Biochemist: The target is a GSKIP domain-containing protein from Papilionoidea.

Target sequence: MSEQVLDQNTWPKEAEAAINDIKKHVKTACISTALKNTNQCVYLNLTTLEDLNYCIEMSAAGFRVVGRKYDDTNLATIENMNYETPYALLNSISQKYRESFGGELMNKLLDLAKKTDG

Starting binder: MSLEETLKLKQLGKTYFAKAFAEIEEEEREGGGSEEARRARRRKLRKYEAEEETFREFMAYLFRLAQQ

The two are predicted to dock like this:
């Protein structure tokens, strides 16, 4: 089984899936329309629950903050941290994300406990 | 939260994650070979891994509180 190779047409689909997984734990997450995706990457604009804005590069290297404004890549030359998942990136930059993600998990476990008892 | 309640939550979480990972392994054996299906299963796995990490950190915190 070979690893898939993502391209200009498939990066947006993977980005939408990633956005869908985290969107309830941020204020806004969307694919950048101003920064066109390539065969190697796609860009996301994200606003955390703290009202902090980020531009994120999604590529085979993972997820990397490239700017502190939508559609901004000014940090791309100095930021070297790639996170393997969007969860790891958001854990690093947003305490309210950690609280929201953990709260959803605890609610799921508590709901399971009610079904077991009921 | 009492120590008894903390231990029950720990066991519930362990069972939840064991079942979740077993289901992904079964889907890998039975699932289609399409690249889209494989990517979807990998995303699901990575989300469970993130949840398990969060759970472990939370349980460590709860046990520290129960021992005070």
């Amino acid at each position: 089984m070979s690893e898939q190779v993502l391209d200009q047409n498939t990066w947006p689909k993977e980005a939408e899936a990633a956005i869908n997984d985290i969107k309830k734990h941020v204020k806004t997450a969307c694919i950048s329309t101003a920064l066109k995706n390539t065969n190697q990457c796609v860009y996301l604009n994200l606003t955390t629950l703290e009202d902090l804005n980020y531009c994120i590069e999604m590529s085979a290297a993972g997820f990397r903050v490239v700017g502190r404004k939508y559609d901004d890549t000014n940090l791309a030359t100095i930021e070297n941290m790639n996170y393997e998942t969007p969860y790891a990136l958001l854990n690093s930059i947003s305490q309210k994300y950690r609280e929201s993600f953990g709260g959803e998990l605890m609610n799921k476990l508590l709901d399971l406990a009610k079904k077991t008892d009921g | 939260m009492s120590l008894e309640e903390t231990l029950k939550l720990k066991q519930l979480g362990k069972t939840y994650f064991a079942k979740a990972f077993a289901e992904i392994e079964e889907e890998e054996r039975e699932g289609g070979g399409s690249e889209e299906a494989r990517r979807a299963r990998r995303r699901k796995l990575r989300k469970y891994e993130a949840e398990e990490e969060t759970f472990r950190e939370f349980m460590a915190y709860l046990f520290r509180l129960a021992q005070q």

All structures and binding effects here are computed, not measured.

The first mutant combines F17M, R39K and A50E. Binder F17 rests on target L105, R39 contacts target L6 and salt-bridges E14, and A50 sits against target Y87 and F101. How does predicted affinity compare with the start?

Structural biologist: It falls far short, so the start remains the current lead. M17 loses contact, K39 only hydrogen-bonds target T10, and E50 keeps just Y87. The lost salt bridge or a charge beside aromatic rings could be responsible, but neither is isolated.

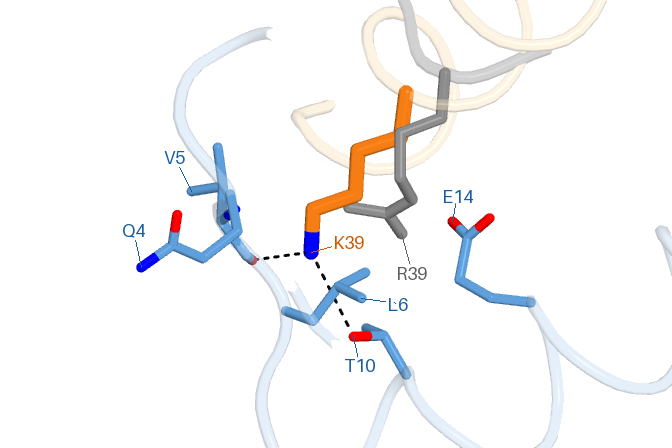
R39K near target L6, T10 and E14, with the old side chain gray, the new one orange and target residues blue. Dashes in these pictures mark polar contacts in a single prediction; the text follows the consensus of the predictions, so the two can differ.

Biochemist: Binder E51 touches target F101 and L105 and pairs with K108. Summarise the predicted consequence of E51Y.

Structural biologist: Reduced binding. Tyrosine reaches target Y87 and F101, but the pose shifts and the salt bridge disappears. The ring probably cannot replace that charge pairing.

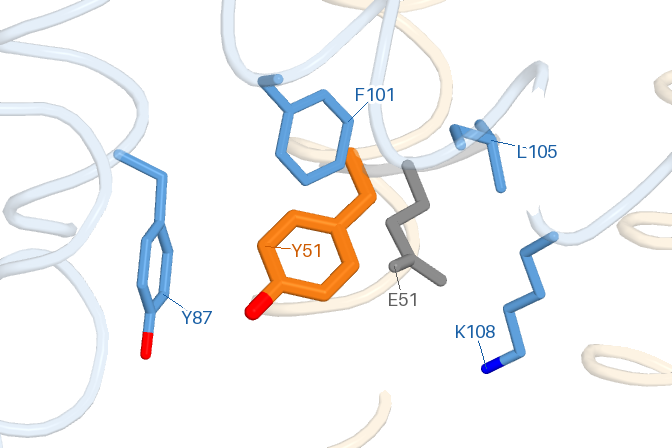
E51Y with target Y87, F101, L105 and K108.

Biochemist: Binder K47 lies against target Y87. Would you expect K47F to destabilise the complex?

Structural biologist: No, it is predicted to stabilise it, and this becomes the current lead. Phenylalanine contacts both target Y87 and F101, plausibly suiting that aromatic patch better than a charged lysine.

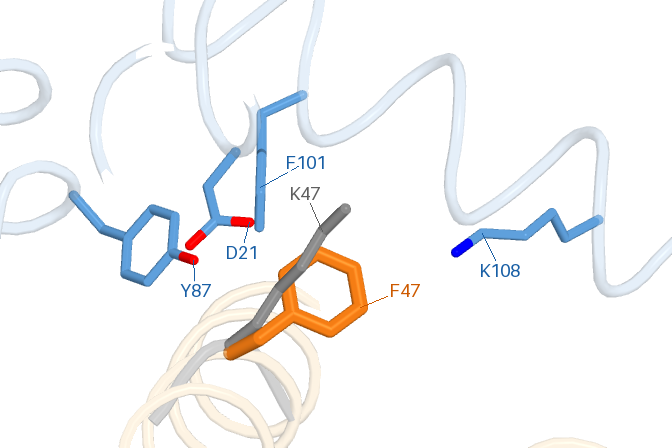
K47F with target D21, Y87, F101 and K108.

Biochemist: Binder E35 contacts target Q4, hydrogen-bonding its backbone, and sits near the like-charged E3. How does E35A shift predicted binding?

Structural biologist: It hardly shifts, so the lead stands. Alanine only grazes Q4. Relief from repulsion may offset the lost hydrogen bond.

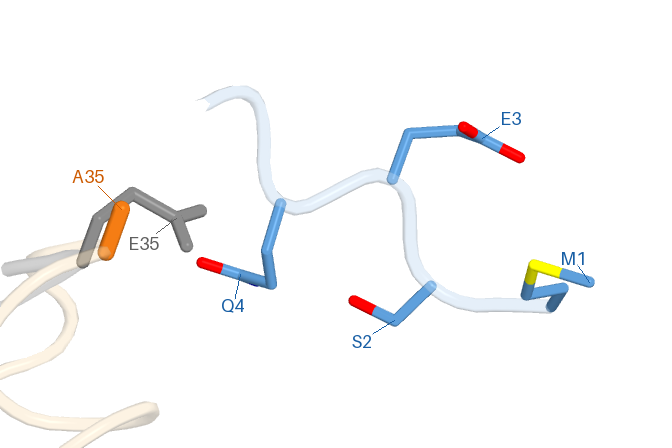
E35A with target M1, S2, E3 and Q4.

Biochemist: Binder L7 has no stable target contact. Does L7E improve predicted binding?

Structural biologist: No, it is on a par with the current lead. Glutamate makes no contact either, which probably explains the indifference.

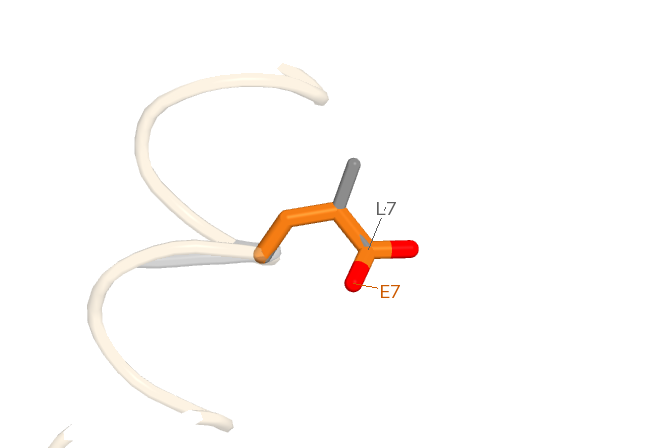
L7E, with no target residue close enough to draw.

Biochemist: Binder R38 just brushes target E3. How does R38Q compare in predicted affinity?

Structural biologist: It falls short of the current lead. Glutamine has no lasting contact, and binder T54 loses target L105. Positive charge may help near acidic E3, though so slight a contact explains little.

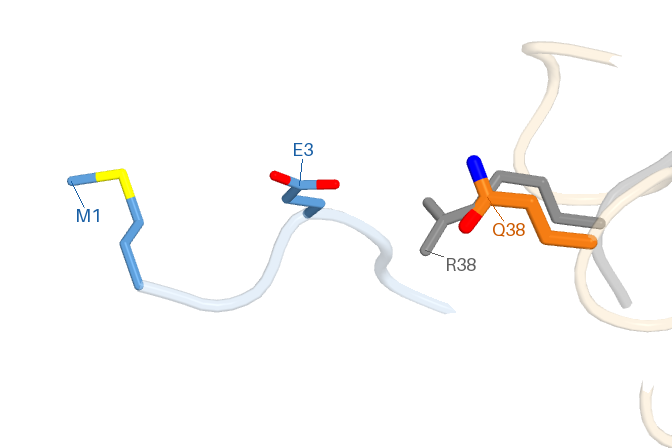
R38Q with target M1 and E3.

Biochemist: Next come K8R, R46A and F47H. Binder K8 has no regular partner, R46 pairs with target E84 and touches T85, and F47 contacts target Y87 and F101. What is the predicted consequence?

Structural biologist: Essentially unaltered binding, and none is kept. R8 remains unengaged, A46 gives up the salt bridge, and H47 retains both aromatic partners. Individual effects could be masking one another.

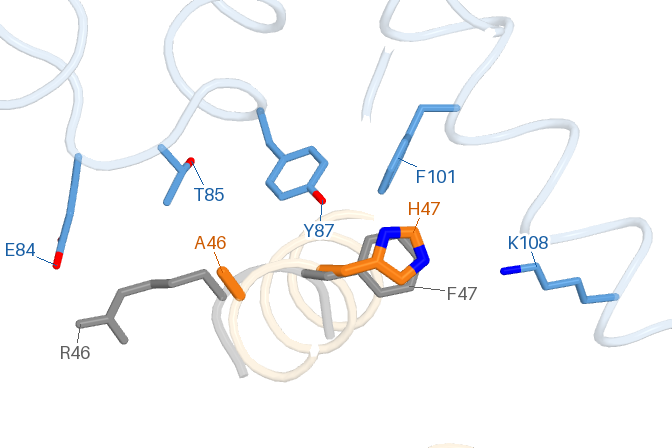
F47H and R46A with target E84, T85, Y87, F101 and K108.

Biochemist: Binder G13 lightly touches target L109. Would you expect G13E to destabilise the complex?

Structural biologist: Yes, severely, in the prediction. Glutamate gains no partner, while binder Y16 loses target L112 and binder T54 loses target L105. A larger, charged residue probably fits poorly against this hydrophobic helix face.

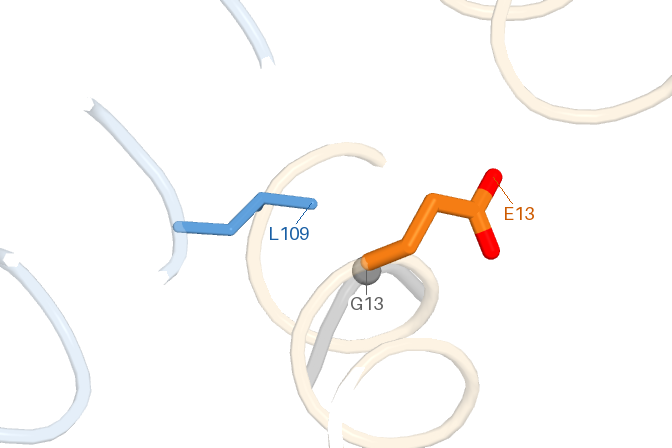
G13E with target L109.

Biochemist: Now take E35G, F55H and F58L. Binder E35 contacts target Q4, F55 target L109, and F58 target M106. How does predicted binding shift?

Structural biologist: Upward, and all three enter the current lead. G35 and H55 make only glancing contacts, and L58 meets target G102. Binder K8 gains a salt bridge to target D117, and binder L9 adds target M106 and L110. Smaller side chains may let the first helix settle closer, but no single mutation can be credited.

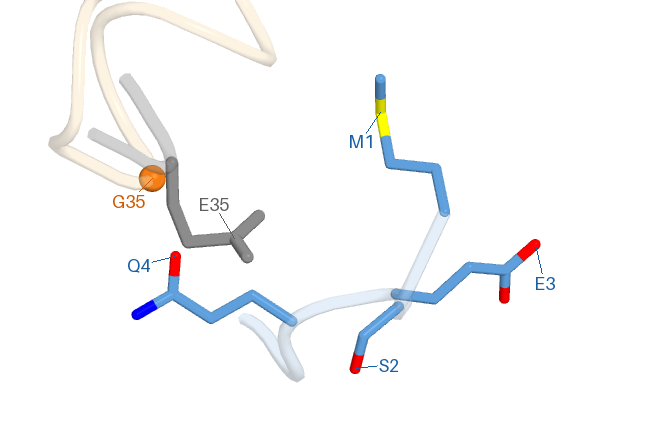
E35G with target M1, S2, E3 and Q4.

Biochemist: Consider K8Y, G13D and M59A. Binder K8 now pairs with target D117, while G13 grazes target L109 and M59 target M106. Is predicted binding improved?

Structural biologist: No, it declines sharply. Y8 trades the salt bridge for contact with target A113, D13 presses on L109, and A59 loses touch. An acid at 13 is suspect, given G13E, although the others may contribute.

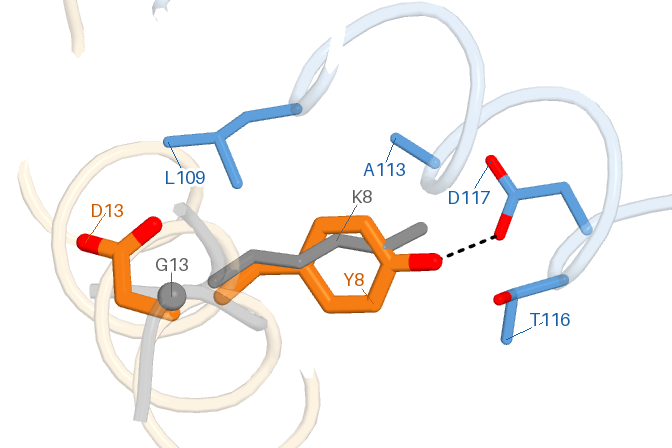
K8Y and G13D with target L109, A113, T116 and D117.

Biochemist: Binder L7, A40 and L45 all lack steady target contacts. How does predicted affinity compare with L7E, A40E and L45K together?

Structural biologist: It closely matches the current lead, which stays. Binder Y16 loses target L109, but the new residues engage nothing, so these sites seem to tolerate charge.

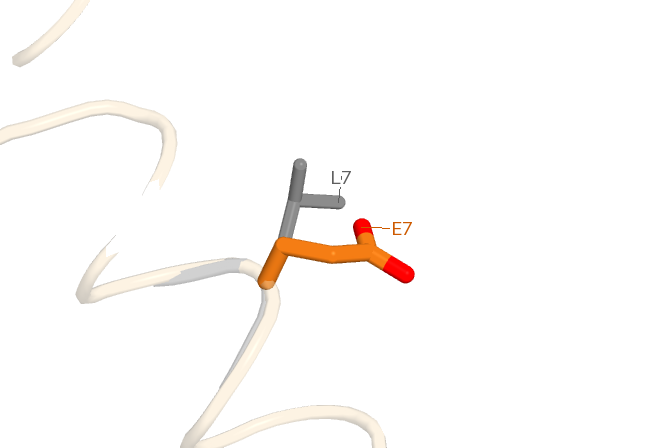
L7E, with no target residue within drawing range.

Biochemist: Binder Y61 also has no consistent target partner. Summarise the predicted effect of Y61R.

Structural biologist: Binding is about unaltered. Arginine finds no partner either, so the position presumably contributes little.

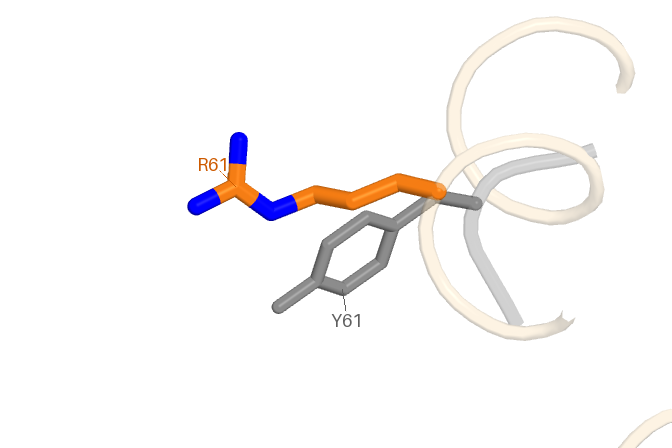
Y61R, with no target residue near enough to show.

Biochemist: Binder R46 lies against target E84 and T85, salt-bridging the former. Would you expect R46A alone to destabilise the complex?

Structural biologist: Yes, a large loss is predicted. Alanine touches only target Y87, and binder R42 also loses its bridge to E84. That charge pairing seems important in this lead. The earlier triple mutant tolerated R46A, so the cost apparently depends on the surrounding sequence.

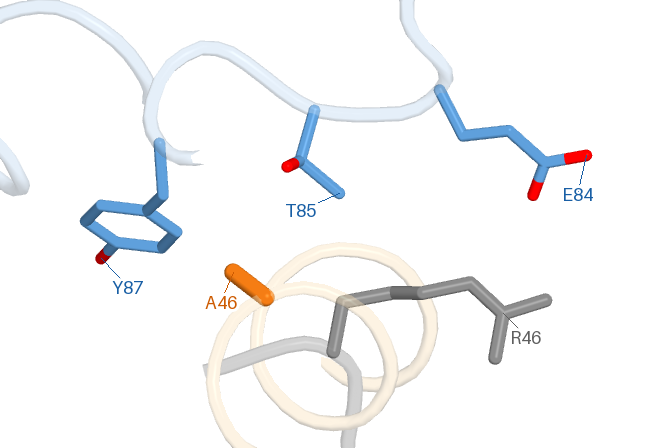
R46A with target E84, T85 and Y87.

Biochemist: In the current lead, binder R38 holds no steady target contact. How does R38L shift predicted binding?

Structural biologist: Steeply downward. The mutant has no reliable pose, so its contacts cannot be interpreted. Both replacements at 38 remove a positive charge and both fare worse, but the mechanism is unclear.

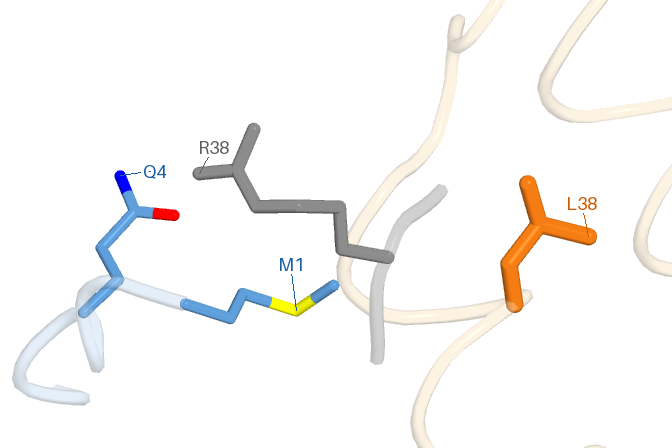
R38L laid onto the earlier design's pose, with target M1 and Q4.

Biochemist: Binder L65 has no persistent contact with the target. Does L65E improve predicted binding?

Structural biologist: No, it is level with the current lead. Glutamate stays unengaged. Binder K8 loses its bridge to target D117, suggesting that pairing is dispensable.

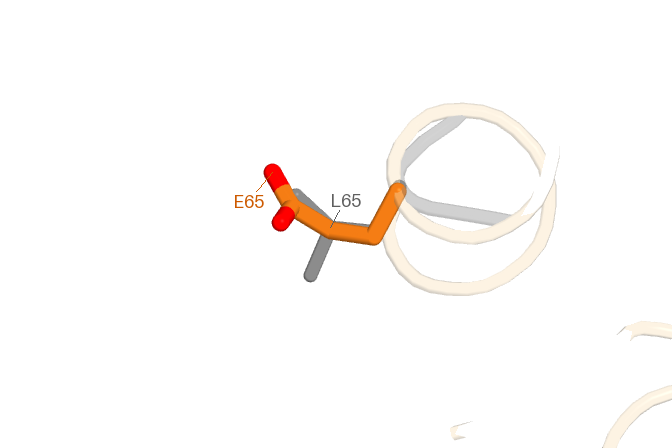
L65E, with no target residue close enough to draw.

Biochemist: Take F17L, E28A and F47G. Binder F17 rests on target L105, E28 has no partner, and F47 contacts target Y87 and F101. How does predicted affinity compare?

Structural biologist: It roughly matches, and the lead is unchanged. L17 and A28 make no steady contact, and G47 barely reaches Y87. Binder L58 and L62 pick up target M106, which may compensate for the missing rings.

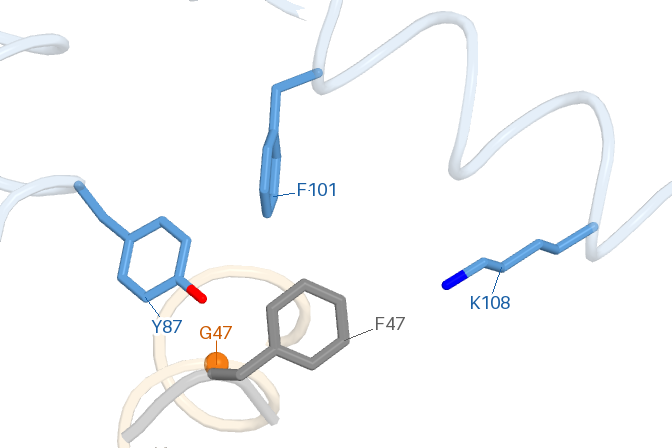
F47G with target Y87, F101 and K108.

Biochemist: Binder Q11 makes no lasting target contact. What is the predicted consequence of Q11R?

Structural biologist: Practically unaltered binding, probably because arginine does not engage the target either.

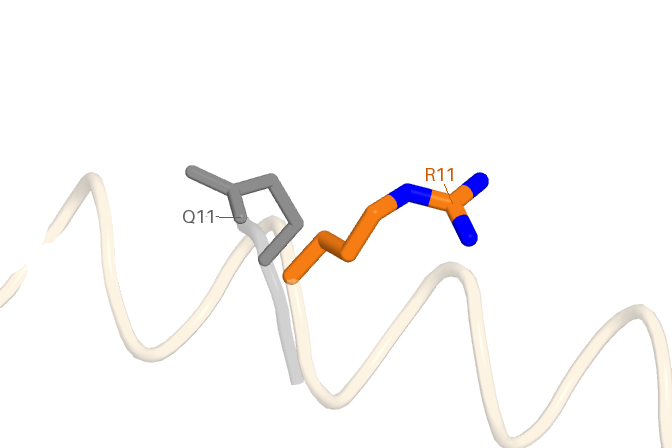
Q11R, with no target residue within drawing range.

Biochemist: Which design comes out best overall?

Structural biologist: The one carrying E35G, K47F, F55H and F58L. It is predicted to bind far better than the start, with a confidently modelled interface.

Final binder: MSLEETLKLKQLGKTYFAKAFAEIEEEEREGGGSGEARRARRRKLRFYEAEEETHRELMAYLFRLAQQ

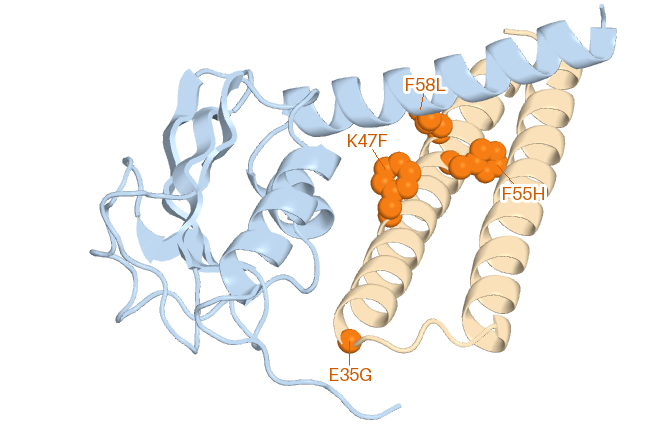
The whole final complex, with the target pale blue, the binder pale orange and side chains that differ from the start as orange spheres.

Biochemist: What does this target want from a binder?

Structural biologist: The predictions favor a hydrophobic centre bordered by charge pairs. Binder L9, L12, Y16, F17, T54 and L58 cover the target helix running from F101 to A113. Binder F47 and A50 meet target Y87 and F101. Phenylalanine beats lysine at 47, though combined mutants manage without it. Smaller residues at 55 and 58 are favored as a package with G35.

Around that centre, the predictions favor arginines at binder 39 and 43 for target E14, arginines at 42 and 46 for target E84, and glutamate at 51 for target K108. Arginine is also preferred at 38, despite its scant contacts. Binder 7, 11, 40, 45, 61 and 65 tolerate the charges tried. The changes to avoid are an acid in place of G13, tyrosine at 51, and stripping the charge from R38 or R46.